Engineer: The target is an exonuclease domain-containing protein from Rhodobacterales.

Target sequence: MLIFMDFEASSLASDSWPIEIGLSWIDPDGTVHSVGKLIRPDPAWQETAWSEQSADVHRIPRSDLDDADPAEEVARWAIDTIGDARLIADAPEFDQRWLDRLLSTSPNPPTLPIYDFHQAAWTAFTKDGNPISAALDAVYEKRERRRTVHRAAQDAADLAHAWRAGLRVLGRLP

Starting minibinder: MRRVDPKTFAKGLSGIRAALPGFEMQVEQELAEHGSISIEKFEELLEDFLRHVRREVRFLKRNA

Computed backbone of the complex, before any changes:
Amino acid sequence: MLIFMDFEASSLASDSWPIEIGLSWIDPDGTVHSVGKLIRPDPAWQETAWSEQSADVHRIPRSDLDDADPAEEVARWAIDTIGDARLIADAPEFDQRWLDRLLSTSPNPPTLPIYDFHQAAWTAFTKDGNPISAALDAVYEKRERRRTVHRAAQDAADLAHAWRAGLRVLGRLP
Amino acid sequence: MRRVDPKTFAKGLSGIRAALPGFEMQVEQELAEHGSISIEKFEELLEDFLRHVRREVRFLKRNA
């Protein structure tokens, strides 16, 4: 099973922390599902990593995080929801750091590797070493048409919709 | 001039990077099948790769 994911974060710097997690998947009937959660920062995370520049992009008020579920609770939820699914993100080097930081708030955190959306697409939509141009075009045209809105659930769902467009070309949807 | 943040840039660059192995494999298959590759076939494969590159540039512009 594939789960597409995205994070919003306090900044893009190396000391940033996650503020919103989004997960999306395609069920057997071809329906895209998504879920997102704001994350109350762990007390160990440094407030100095909150960037007003990043806040201008995601538009999540800092105070909204005060009412969110605690990071440890969101981490447990994520572990249970993801299970043994393969995680896929559009820029995994960024989302991996935020996922690792989130999961580290839980005792004995698992390692959950995030795979690159593009590498996964070029692998899945290839037959006998040859890219399936119609399927890849459908994936990337859908991705190009959807504008990033910088909210984790919707941005994760955009990846799922793009992937579903490729599956539709292959006749792998009901 | 429009600037792109590091995460958005990584998304576009990764898309370009992922298309390169497919192009390389198609060239390798031509060489394996025929012992050579025609310039016309190489141009065809190259233009297909560049179409994917141009699409990622459009993605970056839309999300800048």

All structures and binding outcomes here are computed predictions, not laboratory measurements.

What do the binder swaps A18V, G22Y and E56Q do?

Analyst: The design is predicted to bind better and becomes the reference, on which further swaps are made. In helix 1, V18 keeps alanine's contacts with target H118 and W122 and adds Q119. Y22 lies against target W122 and P131, where glycine only grazed P131. In helix 2, Q56 stays on target Y140 and trades a salt bridge with R143 for a hydrogen bond. The added nonpolar packing plausibly helps, though no swap is isolated.

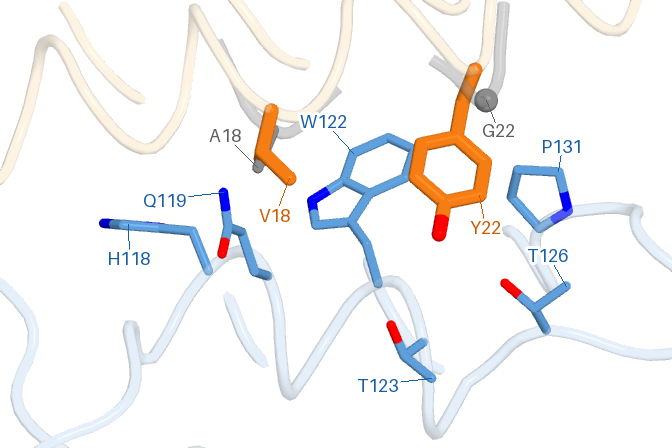
A18V and G22Y, with old side chains gray, new ones orange and target residues blue, including H118, Q119, W122 and P131. Throughout, dashed lines are the polar contacts of just the one model drawn; the text goes by what most predictions agree on, which may be fewer bonds.

Engineer: What about R58K, R62Y and N63A, at the end of helix 2?

Analyst: Predicted binding is reduced. K58 still touches target E144 but loses the salt bridge, Y62 gives up a hydrogen bond to that residue's backbone, and A63 loses asparagine's hydrogen bonds to target T148. This end of the helix seems to depend on polar links.

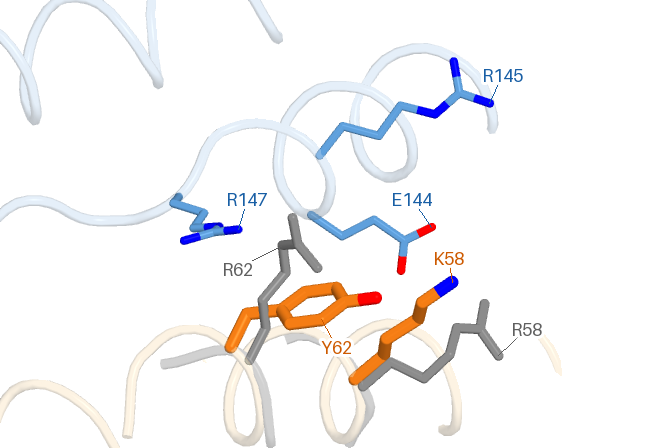
R62Y and R58K beside target E144, R145 and R147.

Engineer: And K11R and A19E in helix 1, with R55Q in helix 2?

Analyst: That design is predicted to bind far worse. In the reference, K11 rests on target D90 and A91, A19 touches target W122, and R55 pairs with target D137. The new side chains cannot be placed reliably, so their contacts offer no explanation.

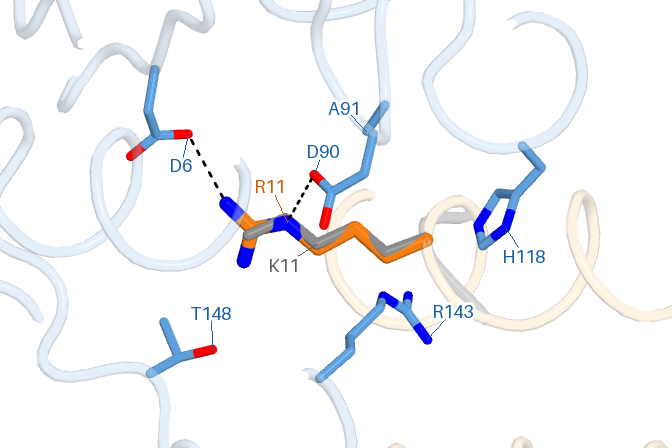
K11R with target D90, A91, H118 and R143.

Engineer: How do P6A and Y22G fare in helix 1?

Analyst: They underperform in silico. A6 keeps proline's contact with target F94 but not L12. Glycine at 22 has no side chain to cover target W122 and P131. Either loss could matter, judging by this step alone.

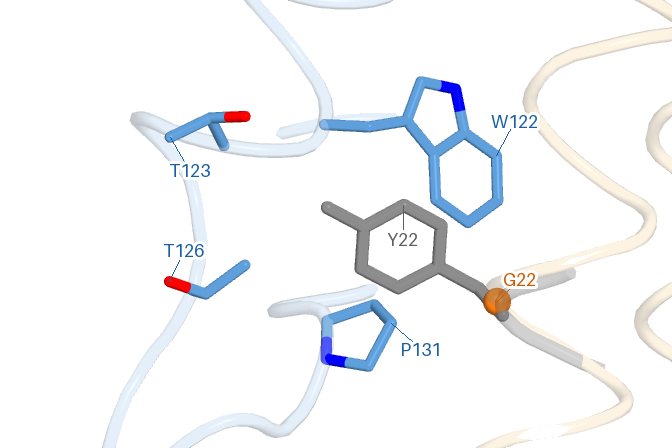
Y22G beside target W122 and P131.

Engineer: What happens with K7V in helix 1, plus Q56S and F59W in helix 2?

Analyst: The design is predicted to bind worse. K7 forms salt bridges with target D6 and D95 and a hydrogen bond to the backbone of target F7, whereas valine keeps only the packing on target L12 and F94. The shorter S56 lets go of target Y140 and R143, while W59 meets R143 as phenylalanine did. The cost cannot be assigned to one swap.

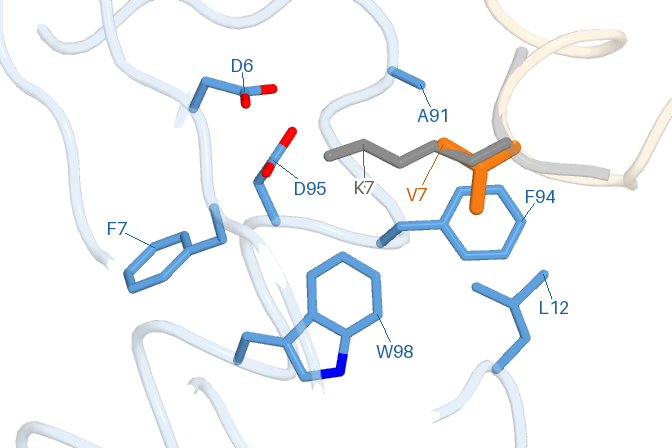
K7V among target D6, L12, F94 and D95.

Engineer: What about R51Y and F59M in helix 2?

Analyst: Predicted binding drops. Neutral Y51 only brushes target D137, where arginine made a salt bridge. M59 loses the contact that the phenylalanine ring had with target R143. Charge pairing and a flat ring against arginine may both be useful here.

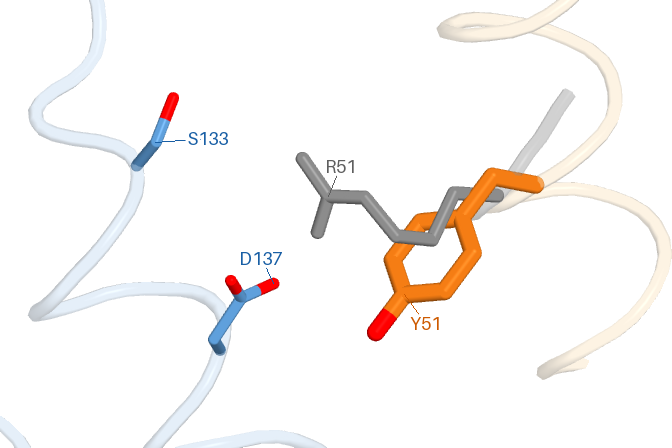
R51Y near target S133 and D137.

Engineer: And P6W with Y22M?

Analyst: This pair is predicted to bind far worse. W6 touches target L12 and F94, as proline did, while M22 keeps target W122 but loses P131. Binder S14 and A19 also lose their packing on target H118 and W122, respectively, suggesting that helix 1 sits less snugly.

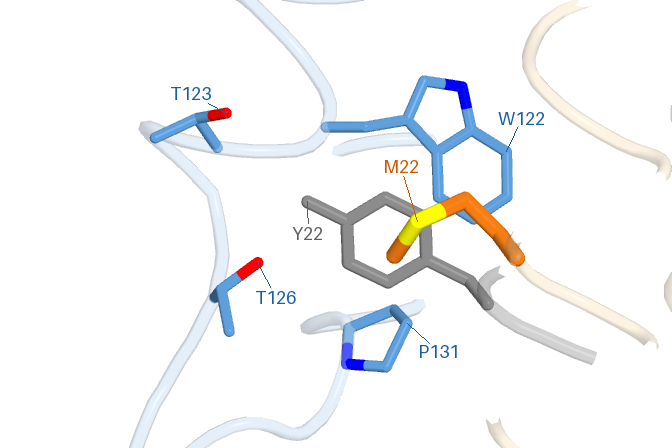
Y22M beside target W122 and P131.

Engineer: What does P6A do alone?

Analyst: Predicted binding is essentially unchanged, and the reference keeps proline. A6 again loses target L12, while binder A10 gains contact with target F94. This points to Y22G as the costly swap in the earlier pairing.

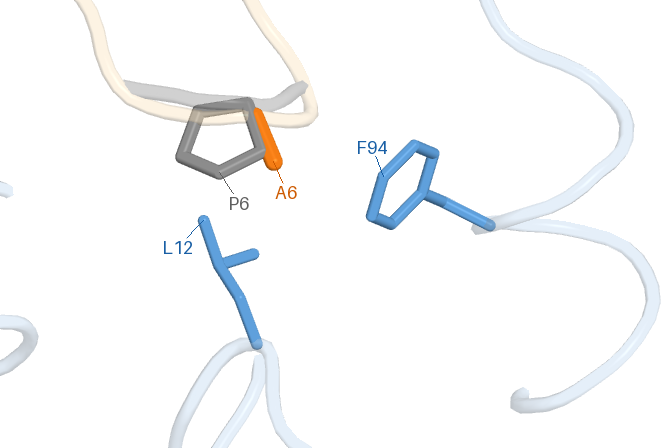
P6A beside target L12 and F94.

Engineer: How about V18L, Y22L and N63Y?

Analyst: Predicted binding is greatly reduced. L18 loses valine's contact with target W122, and L22 loses tyrosine's with target P131. Y63 exchanges hydrogen bonds to target T148 for others to H150 and D155. The leucines may fit the patch around W122 poorly despite being hydrophobic, though Y63 could contribute too.

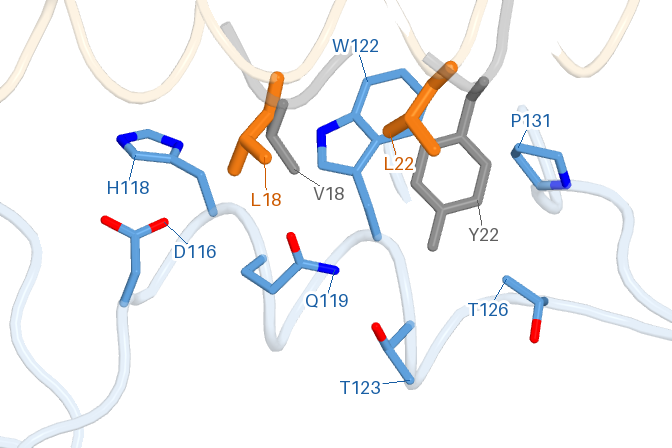
V18L and Y22L with target H118, Q119, W122 and P131.

Engineer: What follows from A10G in helix 1, with R58K and F59I?

Analyst: The design underperforms badly in silico. G10 loses alanine's faint contacts, but K58 keeps the salt bridge to target E144 this time, and I59 touches target R143 and E144. Those contacts hardly explain the drop. Glycine might loosen helix 1, where binder P6, K11 and S14 all lose contacts.

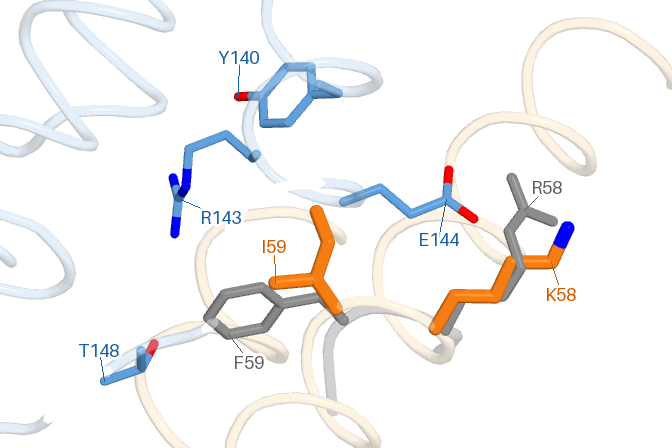
F59I and R58K near target R143 and E144.

Engineer: And V18W with R51Q?

Analyst: Together they are predicted to bind worse. W18 touches target H118 and Q119 but, like leucine, misses W122, so a larger side chain need not cover more. Q51 gives up the salt bridge to target D137. Both are plausible costs.

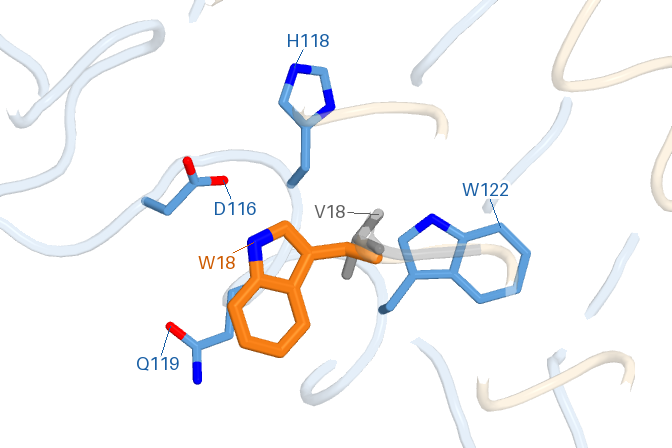
V18W beside target H118, Q119 and W122.

Engineer: What about K11Y and A19M?

Analyst: Predicted binding stays about level, so neither is kept. Y11 stays on target D90 and packs against H118 instead of A91. M19 keeps target W122 and extends to Y140. Losses elsewhere, including binder Q56's hydrogen bond to target R143, may offset the gains.

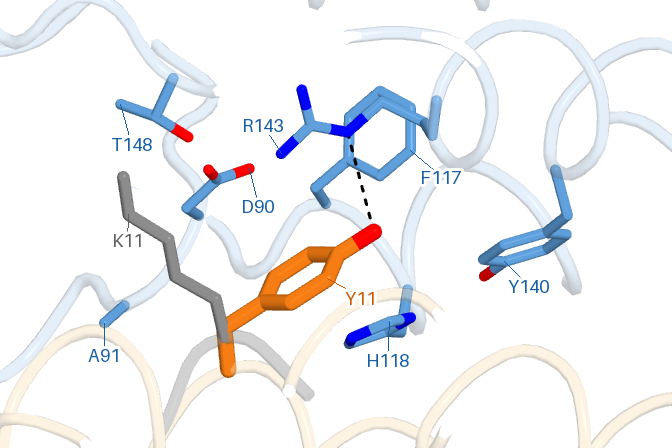
K11Y among target D90, A91, H118 and R143.

Engineer: What does K7A do alone?

Analyst: Predicted binding is improved, and this becomes the reference. Alanine keeps the packing on target L12 and F94 while shedding lysine's other contacts, including the salt bridges to target D6 and D95. Binder R55 also gains packing on target E144. The contacts don't readily explain the gain, but lysine's bridges may not repay the cost of stripping water from its charge. Valine made the same contacts as alanine, though two other swaps clouded that step.

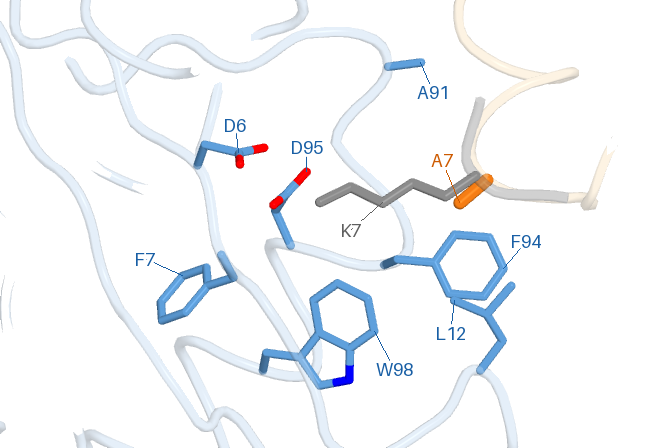
K7A among target D6, L12, F94 and D95.

Engineer: And S14R, in helix 1?

Analyst: It is predicted to bind worse. Arginine keeps serine's contact with target H118, adds P92, and forms salt bridges with E93 and D116. Extra contacts need not help: pinning down a long, flexible, charged side chain here may cost more than it returns.

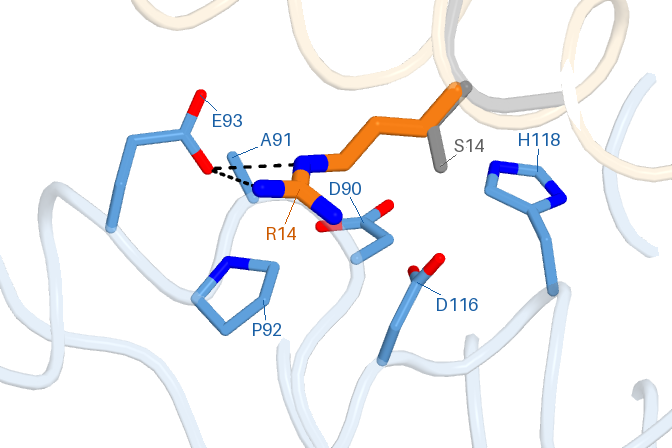
S14R with target P92, E93, D116 and H118.

Engineer: What does R55K do, in helix 2?

Analyst: Predicted binding is about the same, so the reference keeps arginine. Lysine retains the salt bridge to target D137, bridges to E141 instead of E144, and loses the packing on Y140. This acidic patch seems to accept the two cations about equally.

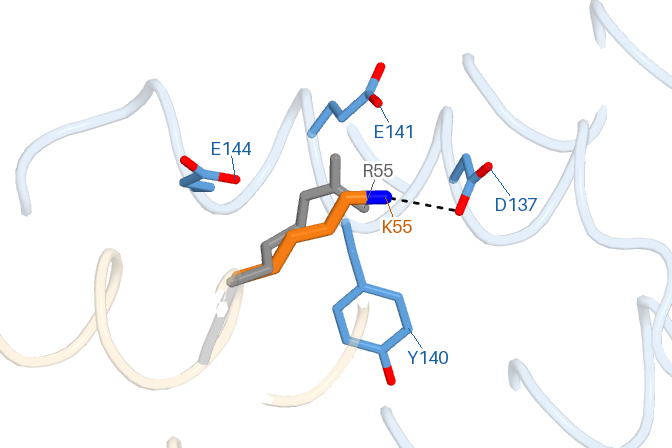
R55K with target D137, Y140, E141 and E144.

Engineer: How do A7F, K11H and G15H fare, all in helix 1?

Analyst: Predicted binding falls sharply. Binder F7 adds target A91, H11 trades packing on A91 for target H118, and H15 reaches target H118, W122 and Y140, where glycine only skimmed H118. Meanwhile binder P6, S14 and Q56 lose packing. The added rings may push their neighbours off the surface.

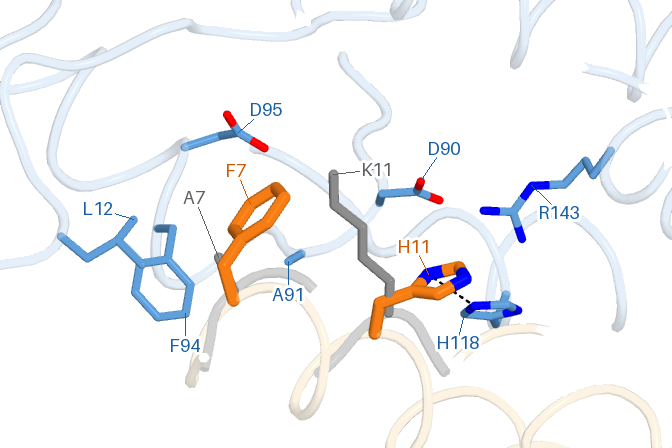
K11H and A7F with target L12, D90, F94 and H118.

Engineer: What about S14K with F59Y?

Analyst: That design is predicted to bind much worse. K14 adds target A91 and P92 and a salt bridge to E93, while Y59 stays on target R143. Binder P6 loses target F94. The result echoes S14R, suggesting that long cations suit position 14 poorly, although Y59 may share the blame.

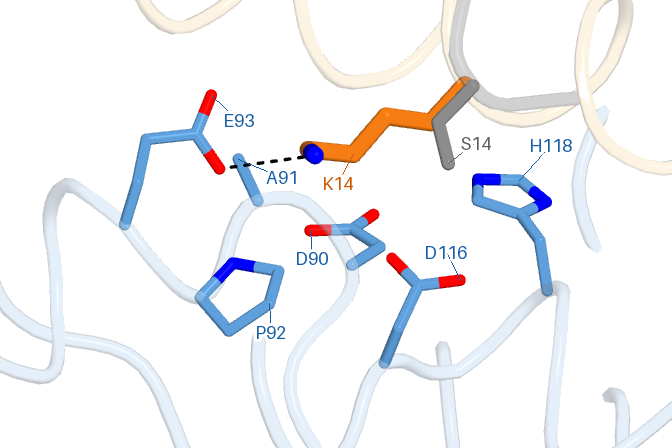
S14K with target A91, P92, E93 and H118.

Engineer: And Q26L in helix 1, with R55Y in helix 2?

Analyst: The pair outperforms the reference in silico and is carried forward. L26 settles against target P131, which glutamine scarcely reached. Y55 gives up salt bridges to target D137 and E144, but hydrogen-bonds to D137 and E141 and packs against both and Y140. Binder H52 also gains target L136. Leucine suits proline's nonpolar ring, and tyrosine offers a broad face with a polar tip, so either could drive the gain.

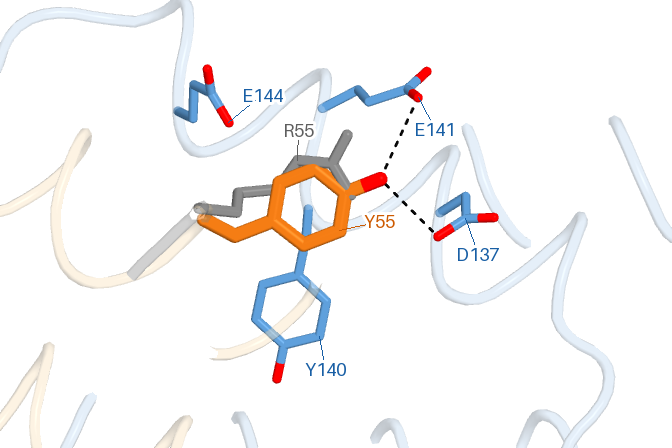
R55Y with target D137, Y140, E141 and E144.

Engineer: What do A10Y and Q56E do?

Analyst: Predicted binding is reduced. Y10 only grazes target A91, as alanine did. E56 makes a salt bridge with target R143 in place of a hydrogen bond, but loses Y140. Glutamine may fit better, though the swaps are not separated.

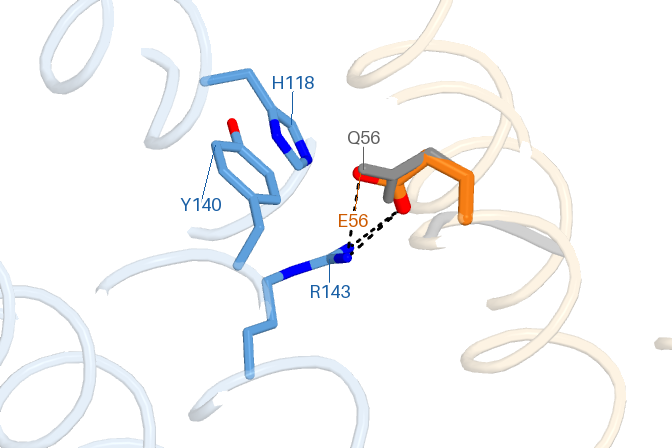
Q56E with target H118, Y140 and R143.

Engineer: Which design is best overall?

Analyst: The one carrying K7A, A18V, G22Y, Q26L, R55Y and E56Q, which is predicted to bind far better than the start.

Final sequence: MRRVDPATFAKGLSGIRVALPYFEMLVEQELAEHGSISIEKFEELLEDFLRHVRYQVRFLKRNA

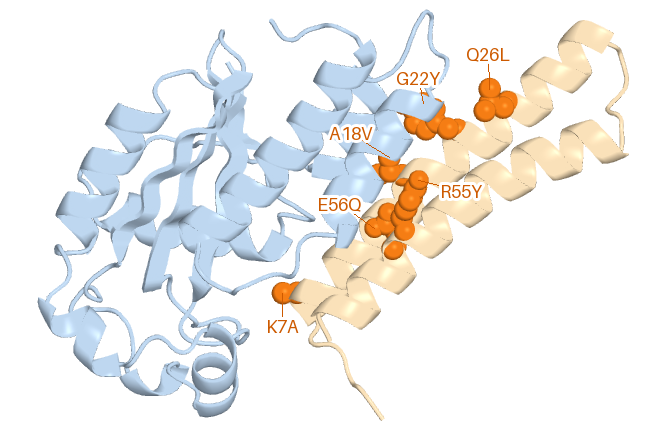
The final complex, with the target pale blue, the binder pale orange and changed side chains as orange spheres.

Engineer: What does this target want from a binder?

Analyst: Along binder helix 1, the predictions favor alanine at 7 against target L12 and F94, and a small serine at 14 beside target D116 and H118. Compact V18, aromatic Y22 and nonpolar L26 cover the target's W122 and P131 patch.

Along helix 2, they favor R51 and Y55 at target D137, Q56 and F59 at target R143, and polar R58, R62 and N63 at target E144 and T148. Most of these preferences come from combined swaps. The predictions disfavor long cations at 14, replacing Y22, enlarging V18, and adding several rings along helix 1 at once.